The target is a bacterial lactamase.

Target sequence: MLPYLIGYGYNCPGGCNMEITWYGHSCFRLTERNLATVVTDPFDAETVGYEPLKLKADIVTVSHDAAGHNYLNAVKGYAHAITGPGEFEIGSVFITGVQTDGRGKKASEQPRNTLYVFDYDGLTVAHMGDLRQVPTQAEVEALGTVNIVLIPVGGGGGLNAAKAAEVVSLLEPNIVIPMHYATKGAKMPLDSLDKFLKEMGLHSHDESQPALKVSKSSLPDETKVVVLDYQHGYGSQERYHDGSQERYHDGSQGYHSG

Starting binder sequence: MSDDDRVRRVVVEDEDGNEYPGEAESRPSPRSDRPTWLVPAELLADAVGGPVEPITVYVRPRQPDPDTPFSLTVVTDAGDGREVRIRVR

Predicted starting complex, target first:
Amino acid sequence: MLPYLIGYGYNCPGGCNMEITWYGHSCFRLTERNLATVVTDPFDAETVGYEPLKLKADIVTVSHDAAGHNYLNAVKGYAHAITGPGEFEIGSVFITGVQTDGRGKKASEQPRNTLYVFDYDGLTVAHMGDLRQVPTQAEVEALGTVNIVLIPVGGGGGLNAAKAAEVVSLLEPNIVIPMHYATKGAKMPLDSLDKFLKEMGLHSHDESQPALKVSKSSLPDETKVVVLDYQHGYGSQERYHDGSQERYHDGSQGYHSG
Amino acid sequence: MSDDDRVRRVVVEDEDGNEYPGEAESRPSPRSDRPTWLVPAELLADAVGGPVEPITVYVRPRQPDPDTPFSLTVVTDAGDGREVRIRVR
Repeated sequence: MLPYLIGYGYNCPGGCNMEITWYGHSCFRLTERNLATVVTDPFDAETVGYEPLKLKADIVTVSHDAAGHNYLNAVKGYAHAITGPGEFEIGSVFITGVQTDGRGKKASEQPRNTLYVFDYDGLTVAHMGDLRQVPTQAEVEALGTVNIVLIPVGGGGGLNAAKAAEVVSLLEPNIVIPMHYATKGAKMPLDSLDKFLKEMGLHSHDESQPALKVSKSSLPDETKVVVLDYQHGYGSQERYHDGSQERYHDGSQGYHSG
Repeated sequence: MSDDDRVRRVVVEDEDGNEYPGEAESRPSPRSDRPTWLVPAELLADAVGGPVEPITVYVRPRQPDPDTPFSLTVVTDAGDGREVRIRVR
């Protein structure tokens, strides 16, 4: 039963067109040559930690209206910010937003959360935002096929490690990238990544990597957990397409997420 | 699907609460067989008071929740962000 095991790590065999970079918390940059660049959930560093962000993108998405996820001033050059559910096409990237209401409490007492699926020429990336409960079957169906999931694992009002593992089992993605967990950069009290790795049946000793390079044709058959190092947001500005961050960063390359 | 399903009423609301009613035309999404309606780009331009960068916005009357507007921020040529909210009637 080889395909049901959860593995750790993934390296592109070559020719991968898409790159996913983590800047900490829930902030990612999704890039592919000739397609729009997305930045997800940019944060205010005074609120959540990390170094201040100074990013460029064509599109910004916001999963919910909270200081750690909605700091649009950190991103320049974007034509649109998507802050709610809907279906959008911008720069050849198709984006589906699926709203999950704060179940178990009145909506006025919990912020609404939007899950986003980004379709980069058939390769789908889901950003689960600040998901608090396992999604319903209807919500899962609305997401469609999910190849790569960016999923909160550190609690703090979002999914804890056990619930995150349950969501992974439900979605059956090819790649899982944990987010929203305790790191040296984070100010917020969150659970460690090790709790999530343990729930996935993995050892905590595997190395992280600076970014994911991936293509639809290179996806692993069985689910792989990929742990990314968070990057400094101001070192990846302008003309970025091949990971040449040293031209733009301040020498803080090589951070490891916790 | 009847001819009456080719159009849905939509309202775009600007930051000040001004409403810009319009009609979205049936247009299948290139990524889904689910029924979708295309919001006219000129309606977005009216709400922000000027031209908008290219964007295709699809809506569905049953999703999202009818009480939850679709929200996006449109950046004008002057670099100012303008929030709009889109509701399906």

All the structures and binding outcomes here come from prediction, and none has been measured.

The first design is I55→Q + V57→W, and what happens to predicted binding is that it drops sharply. In the starting binder, both are loop residues making hydrophobic contacts, I55 with the target's H80 and I90, and V57 with its F88. Glutamine brings a polar amide to the first spot and tryptophan a much larger ring to the second. Either could spoil the fit, but the variant has no reliable placement on the target, so we cannot see which does. The starting binder remains the incumbent, the best design so far.

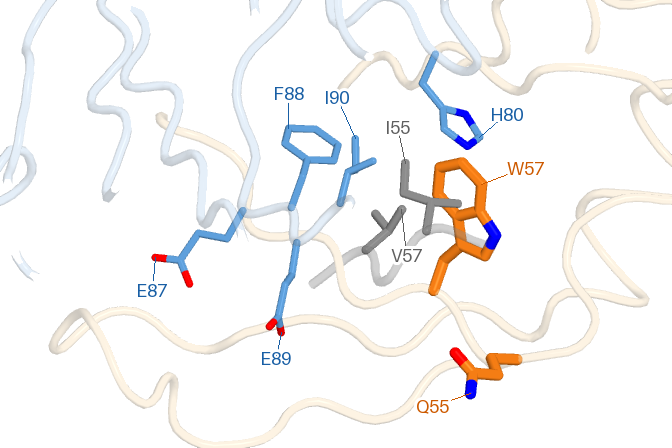
I55→Q + V57→W laid onto the earlier pose near target H80, F88 and I90, with old side chains gray, new ones orange and target residues blue. In every panel, a dashed line is a polar contact in that particular model; the text counts only contacts that most of the models share.

On the next prediction, R31→T + V57→T would make binding much weaker. The binder's R31 reaches from a loop to lie against the target's F94 and form a salt bridge with its D119, and threonine has neither the length nor the charge for that. At 57, threonine keeps valine's shape but puts a hydroxyl beside the target's F88. Both are plausible costs, though the model finds no convincing pose to check them in. Neither change is kept.

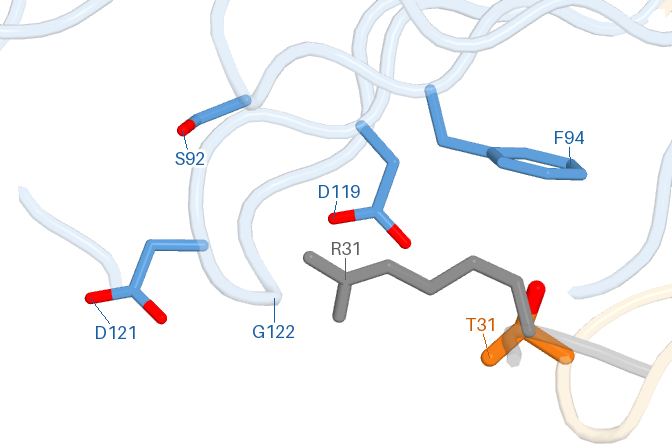
R31→T laid onto the earlier pose, with target F94, D119 and D121.

The thing to know about I55→F + S71→R is that it is predicted to weaken the interaction greatly. S71, in the binder's third strand, only grazes the target's I82, T83 and G84. Arginine may be too large for that spot, or phenylalanine may not fit where I55 meets the target's H80 and I90. With the pose uncertain, these remain guesses, and the incumbent stands.

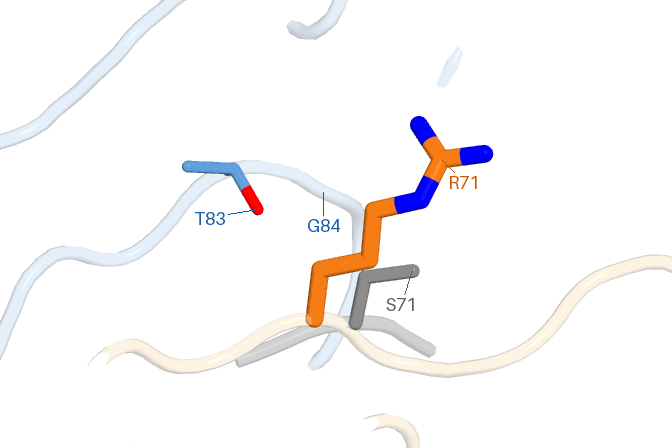
S71→R, with target T83 and G84.

If you make D33→S + S71→G, predicted binding goes up a great deal. Binder loop position 33 has no consistent contact before or after. G71, however, forms backbone hydrogen bonds with the target's T83, G84 and P85, where serine made only glancing contact. Removing the side chain probably lets the two backbones approach, although the lost negative charge at 33 may also matter. The pose shifts, so that the binder's P30 and R31 leave the target's F94, and R31 settles against target L35 and S92 with a salt bridge to D121. This design becomes the incumbent.

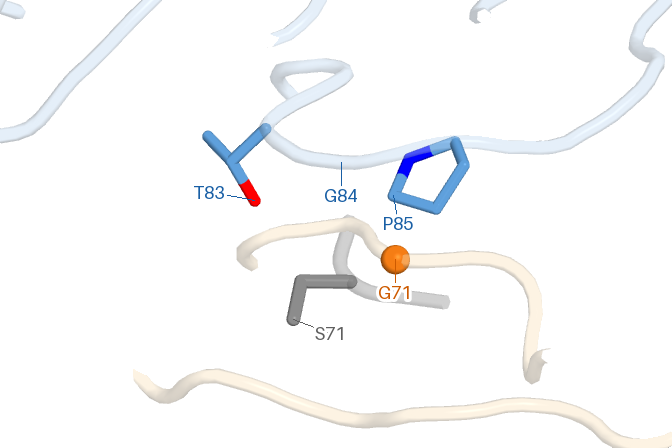
S71→G, with target T83, G84 and P85.

Relative to that incumbent, T56→P + T73→V is predicted to bind better. Proline has no amide hydrogen to donate, and the binder's loop at 56 gives up its backbone hydrogen bond to the target's E89, now just brushing E89 and I90. In the third strand, V73 loses threonine's hydrogen bonds to target T83, but keeps the backbone pairing with A81 and adds nonpolar contact with it. The pose moves again, returning the binder's P30 and R31 to the target's F94. The gain may come from better packing or a stiffer loop, and we cannot divide the credit. Both changes are carried forward.

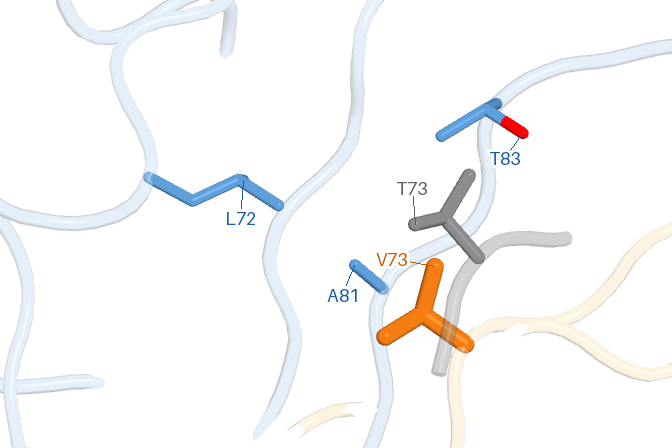
T73→V, with the target's L72, A81 and T83.

What happens with P21→T + G81→P is that predicted binding goes up. Position 21, in the binder's second strand, makes no lasting contact as either residue. In its fourth strand, G81 was also clear of the target, and proline only skims the target's Y78. These contacts do not explain the gain, which might instead reflect the binder's own conformation. This is the new incumbent.

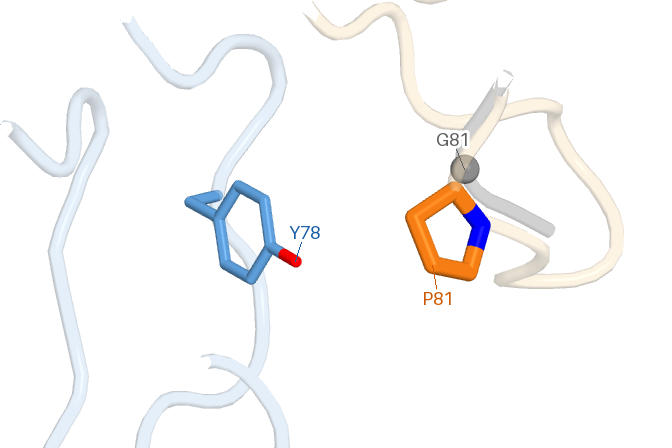
G81→P, with target Y78.

On this prediction, V73→F + E83→S would make binding weaker. The binder's F73 keeps valine's backbone hydrogen bonds to target H80 and A81, still rests on A81, and extends to T83. In the fourth strand, the binder's E83 had a faint contact with that same T83, which serine loses. Nothing here clearly accounts for the decline, but the extra contact from a larger ring is not enough to improve the design. The incumbent keeps V73 and E83.

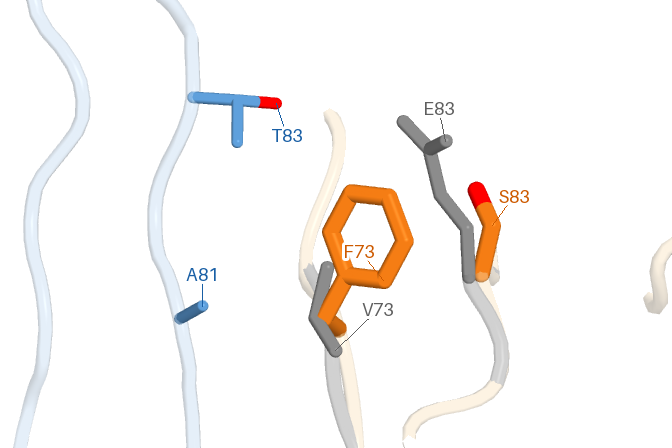
V73→F + E83→S, with target A81 and T83.

The thing to know about R34→N + L72→S is that it greatly weakens the modelled interaction. The binder's R34 forms a salt bridge from its loop to the target's E87, and neutral asparagine loses touch altogether. L72, in the third strand, lies against the target's H80 and F88, whereas serine merely grazes G84 and P85. The binder's V73 moves onto F88 but loses its pairing with target A81, and its R62 comes off target P85. Leucine probably helps hold the strand in position, though the salt bridge is lost at the same time. The pair is dropped.

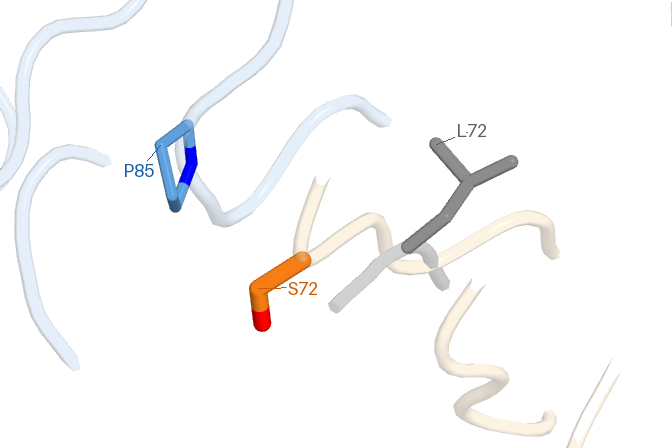
L72→S, with the old binder laid onto the new pose beside target P85.

If you make Y58→F + E83→Y, binding is expected to fall steeply. In the incumbent, the binder's Y58 pairs its backbone with the target's E89 and lies against that residue, having partnered E87 in the starting pose. Phenylalanine preserves both interactions with E89, and tyrosine at 83 touches target T83 as lightly as glutamate did. Elsewhere, the binder's I55 gains contact with target H80, while its V74 leaves H80 and its R62 leaves P85. So large a fall is hard to explain from these small rearrangements. The incumbent stays.

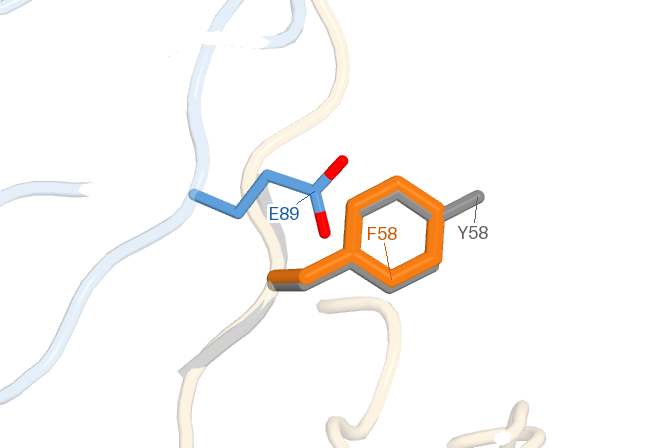
Y58→F, with target E89.

Relative to the incumbent, R31→I + R60→F is expected to bind far worse. The binder's R31 covers the target's F94 and forms a salt bridge with D119. Its R60, also in a loop, holds the target's E87 through backbone hydrogen bonding, side-chain packing and a salt bridge. The replacements can offer nonpolar surface, but neither can pair with a carboxylate. That may be why the model cannot settle on a pose, and both arginines are retained.

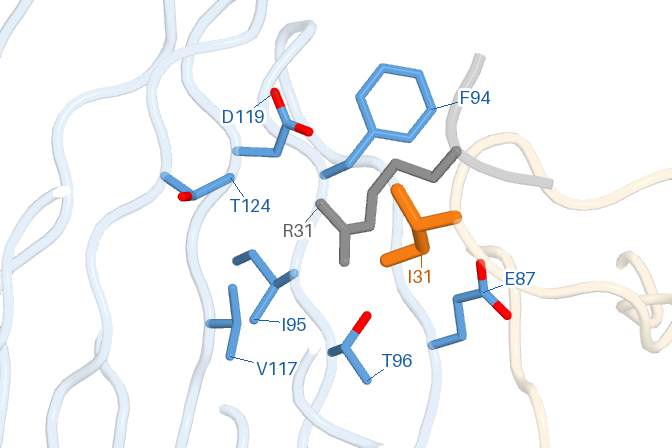
R31→I, with target residues including E87, F94 and D119.

What happens to computed binding with Y58→V + P81→E is that it goes down a long way. Valine could still make the binder's backbone bond to the target's E89, but has much less surface to lay against it. Glutamate at binder position 81 removes proline's constraint and adds a charge near the target's Y78. No dependable pose emerges to separate these effects, and the incumbent is unchanged.

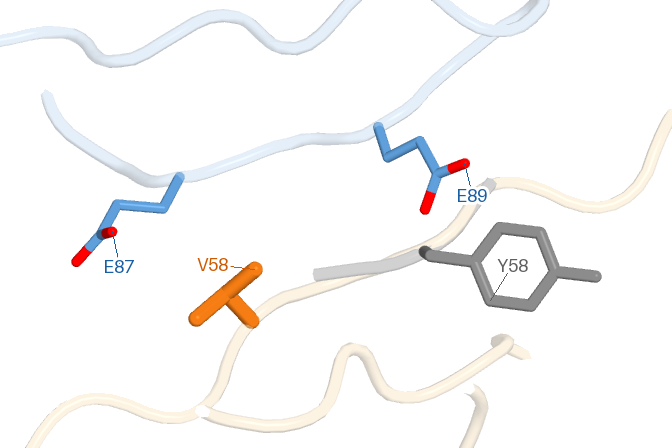
Y58→V laid onto the earlier pose, with target E87 and E89.

On this prediction, V57→S + V59→E would make binding much weaker. With the binder's loop now displaced by two residues from its starting register, V57 sits on the target's H80 and I90, and V59 on its F88. Serine would leave the first spot poorly filled, and glutamate would put a charge against an aromatic ring, close to the target's acidic E87 and E89. The variant cannot be placed reliably, which is consistent with this patch needing nonpolar partners. Both valines stay.

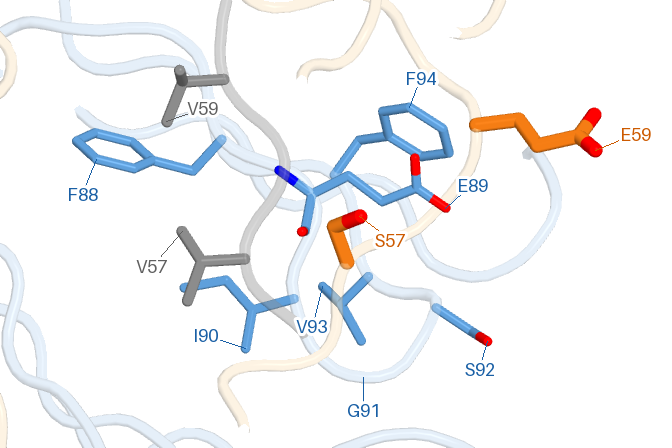
V57→S + V59→E laid onto the earlier pose, with target residues including F88, E89 and I90.

The thing to know about R60→S + E83→I is that it is predicted to weaken the interaction severely. The binder's S60 keeps none of arginine's contacts with the target's E87. Its I83 does gain hydrophobic contact with target H80, I82, F88 and I90, but the binder is now in a different pose, so this is not an addition to the old interface. Losing the arginine may release the original arrangement, or isoleucine may favor a competing one. The design is set aside.

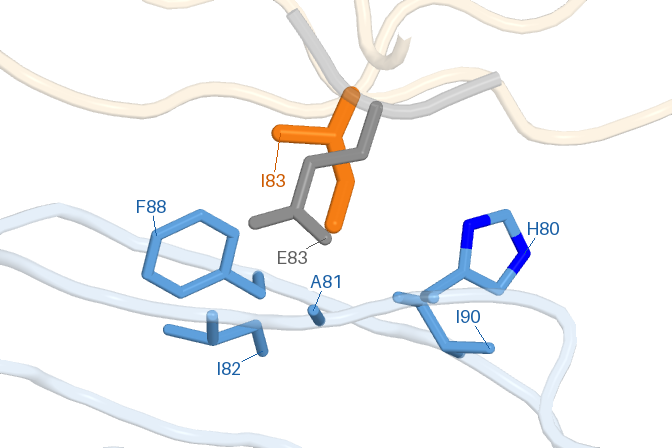
E83→I, with the old binder laid onto the new pose beside target H80, I82, F88 and I90.

If you make V57→R + R62→L, predicted binding goes down sharply. The binder's R57 makes a backbone hydrogen bond to the target's E89 but gives up valine's packing on H80 and I90. Its loop residue R62 rested on target P85, while leucine only skims G86 and T96 to V98. As the pose shifts, the binder's P54 finds target H80 and its S29 hydrogen-bonds to E87, but the salt bridges from binder R27 to E89 and R34 to E87 are lost, along with the contact from binder E53 to A79. The new contacts appear to be a poor exchange, and neither change is kept.

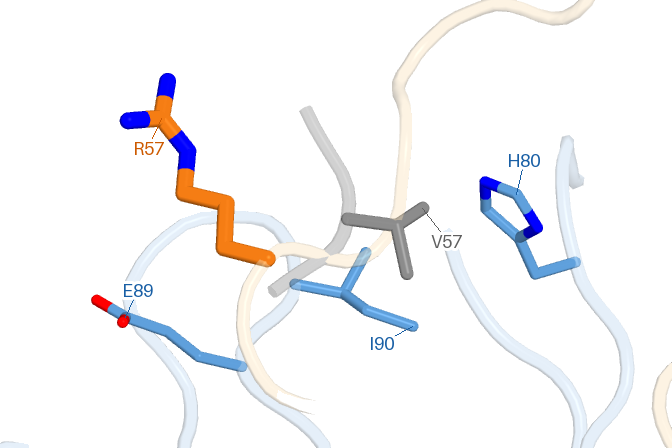
V57→R, with target H80, E89 and I90.

The best design overall is the sixth, which carries P21→T + D33→S + T56→P + S71→G + T73→V + G81→P. It has a confidently modelled interface and is predicted to bind far better than the starting binder.

Final sequence: MSDDDRVRRVVVEDEDGNEYTGEAESRPSPRSSRPTWLVPAELLADAVGGPVEPIPVYVRPRQPDPDTPFGLVVVTDAGDPREVRIRVR

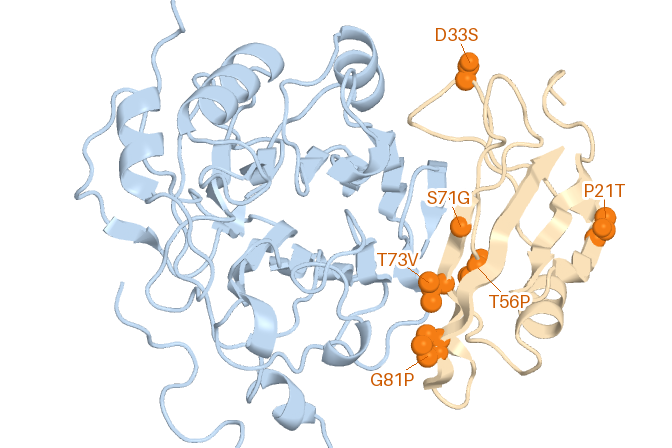
The whole final complex, with the target pale blue, the binder pale orange and the side chains that differ from the start as orange spheres.

The predictions favor a binder that pairs its backbone with the target along two stretches: binder V73 and V75 with target A79 to A81, and binder Y58 and R60 with target E89 and E87. Between them, the target's H80, F88 and I90 want nonpolar side chains, supplied by the binder's V57, V59, F70, L72 and V74. The target's acidic residues are best met by arginine, with binder R27 at E89, R34 and R60 at E87, and R31 at D119. The binder's P30 and R31 also cover target F94, and its R62 rests on P85.

Changes always came in pairs, so preferences at single positions are inferences. With that caution, the predictions favor glycine at binder position 71, valine at 73 and proline at 56 and 81. They argue against polar or charged residues at 57, 59 and 72, and against removing the arginines at 31, 34, 60 and 62. Every design that replaced the binder's E83 also fared worse, although its contacts do not show why.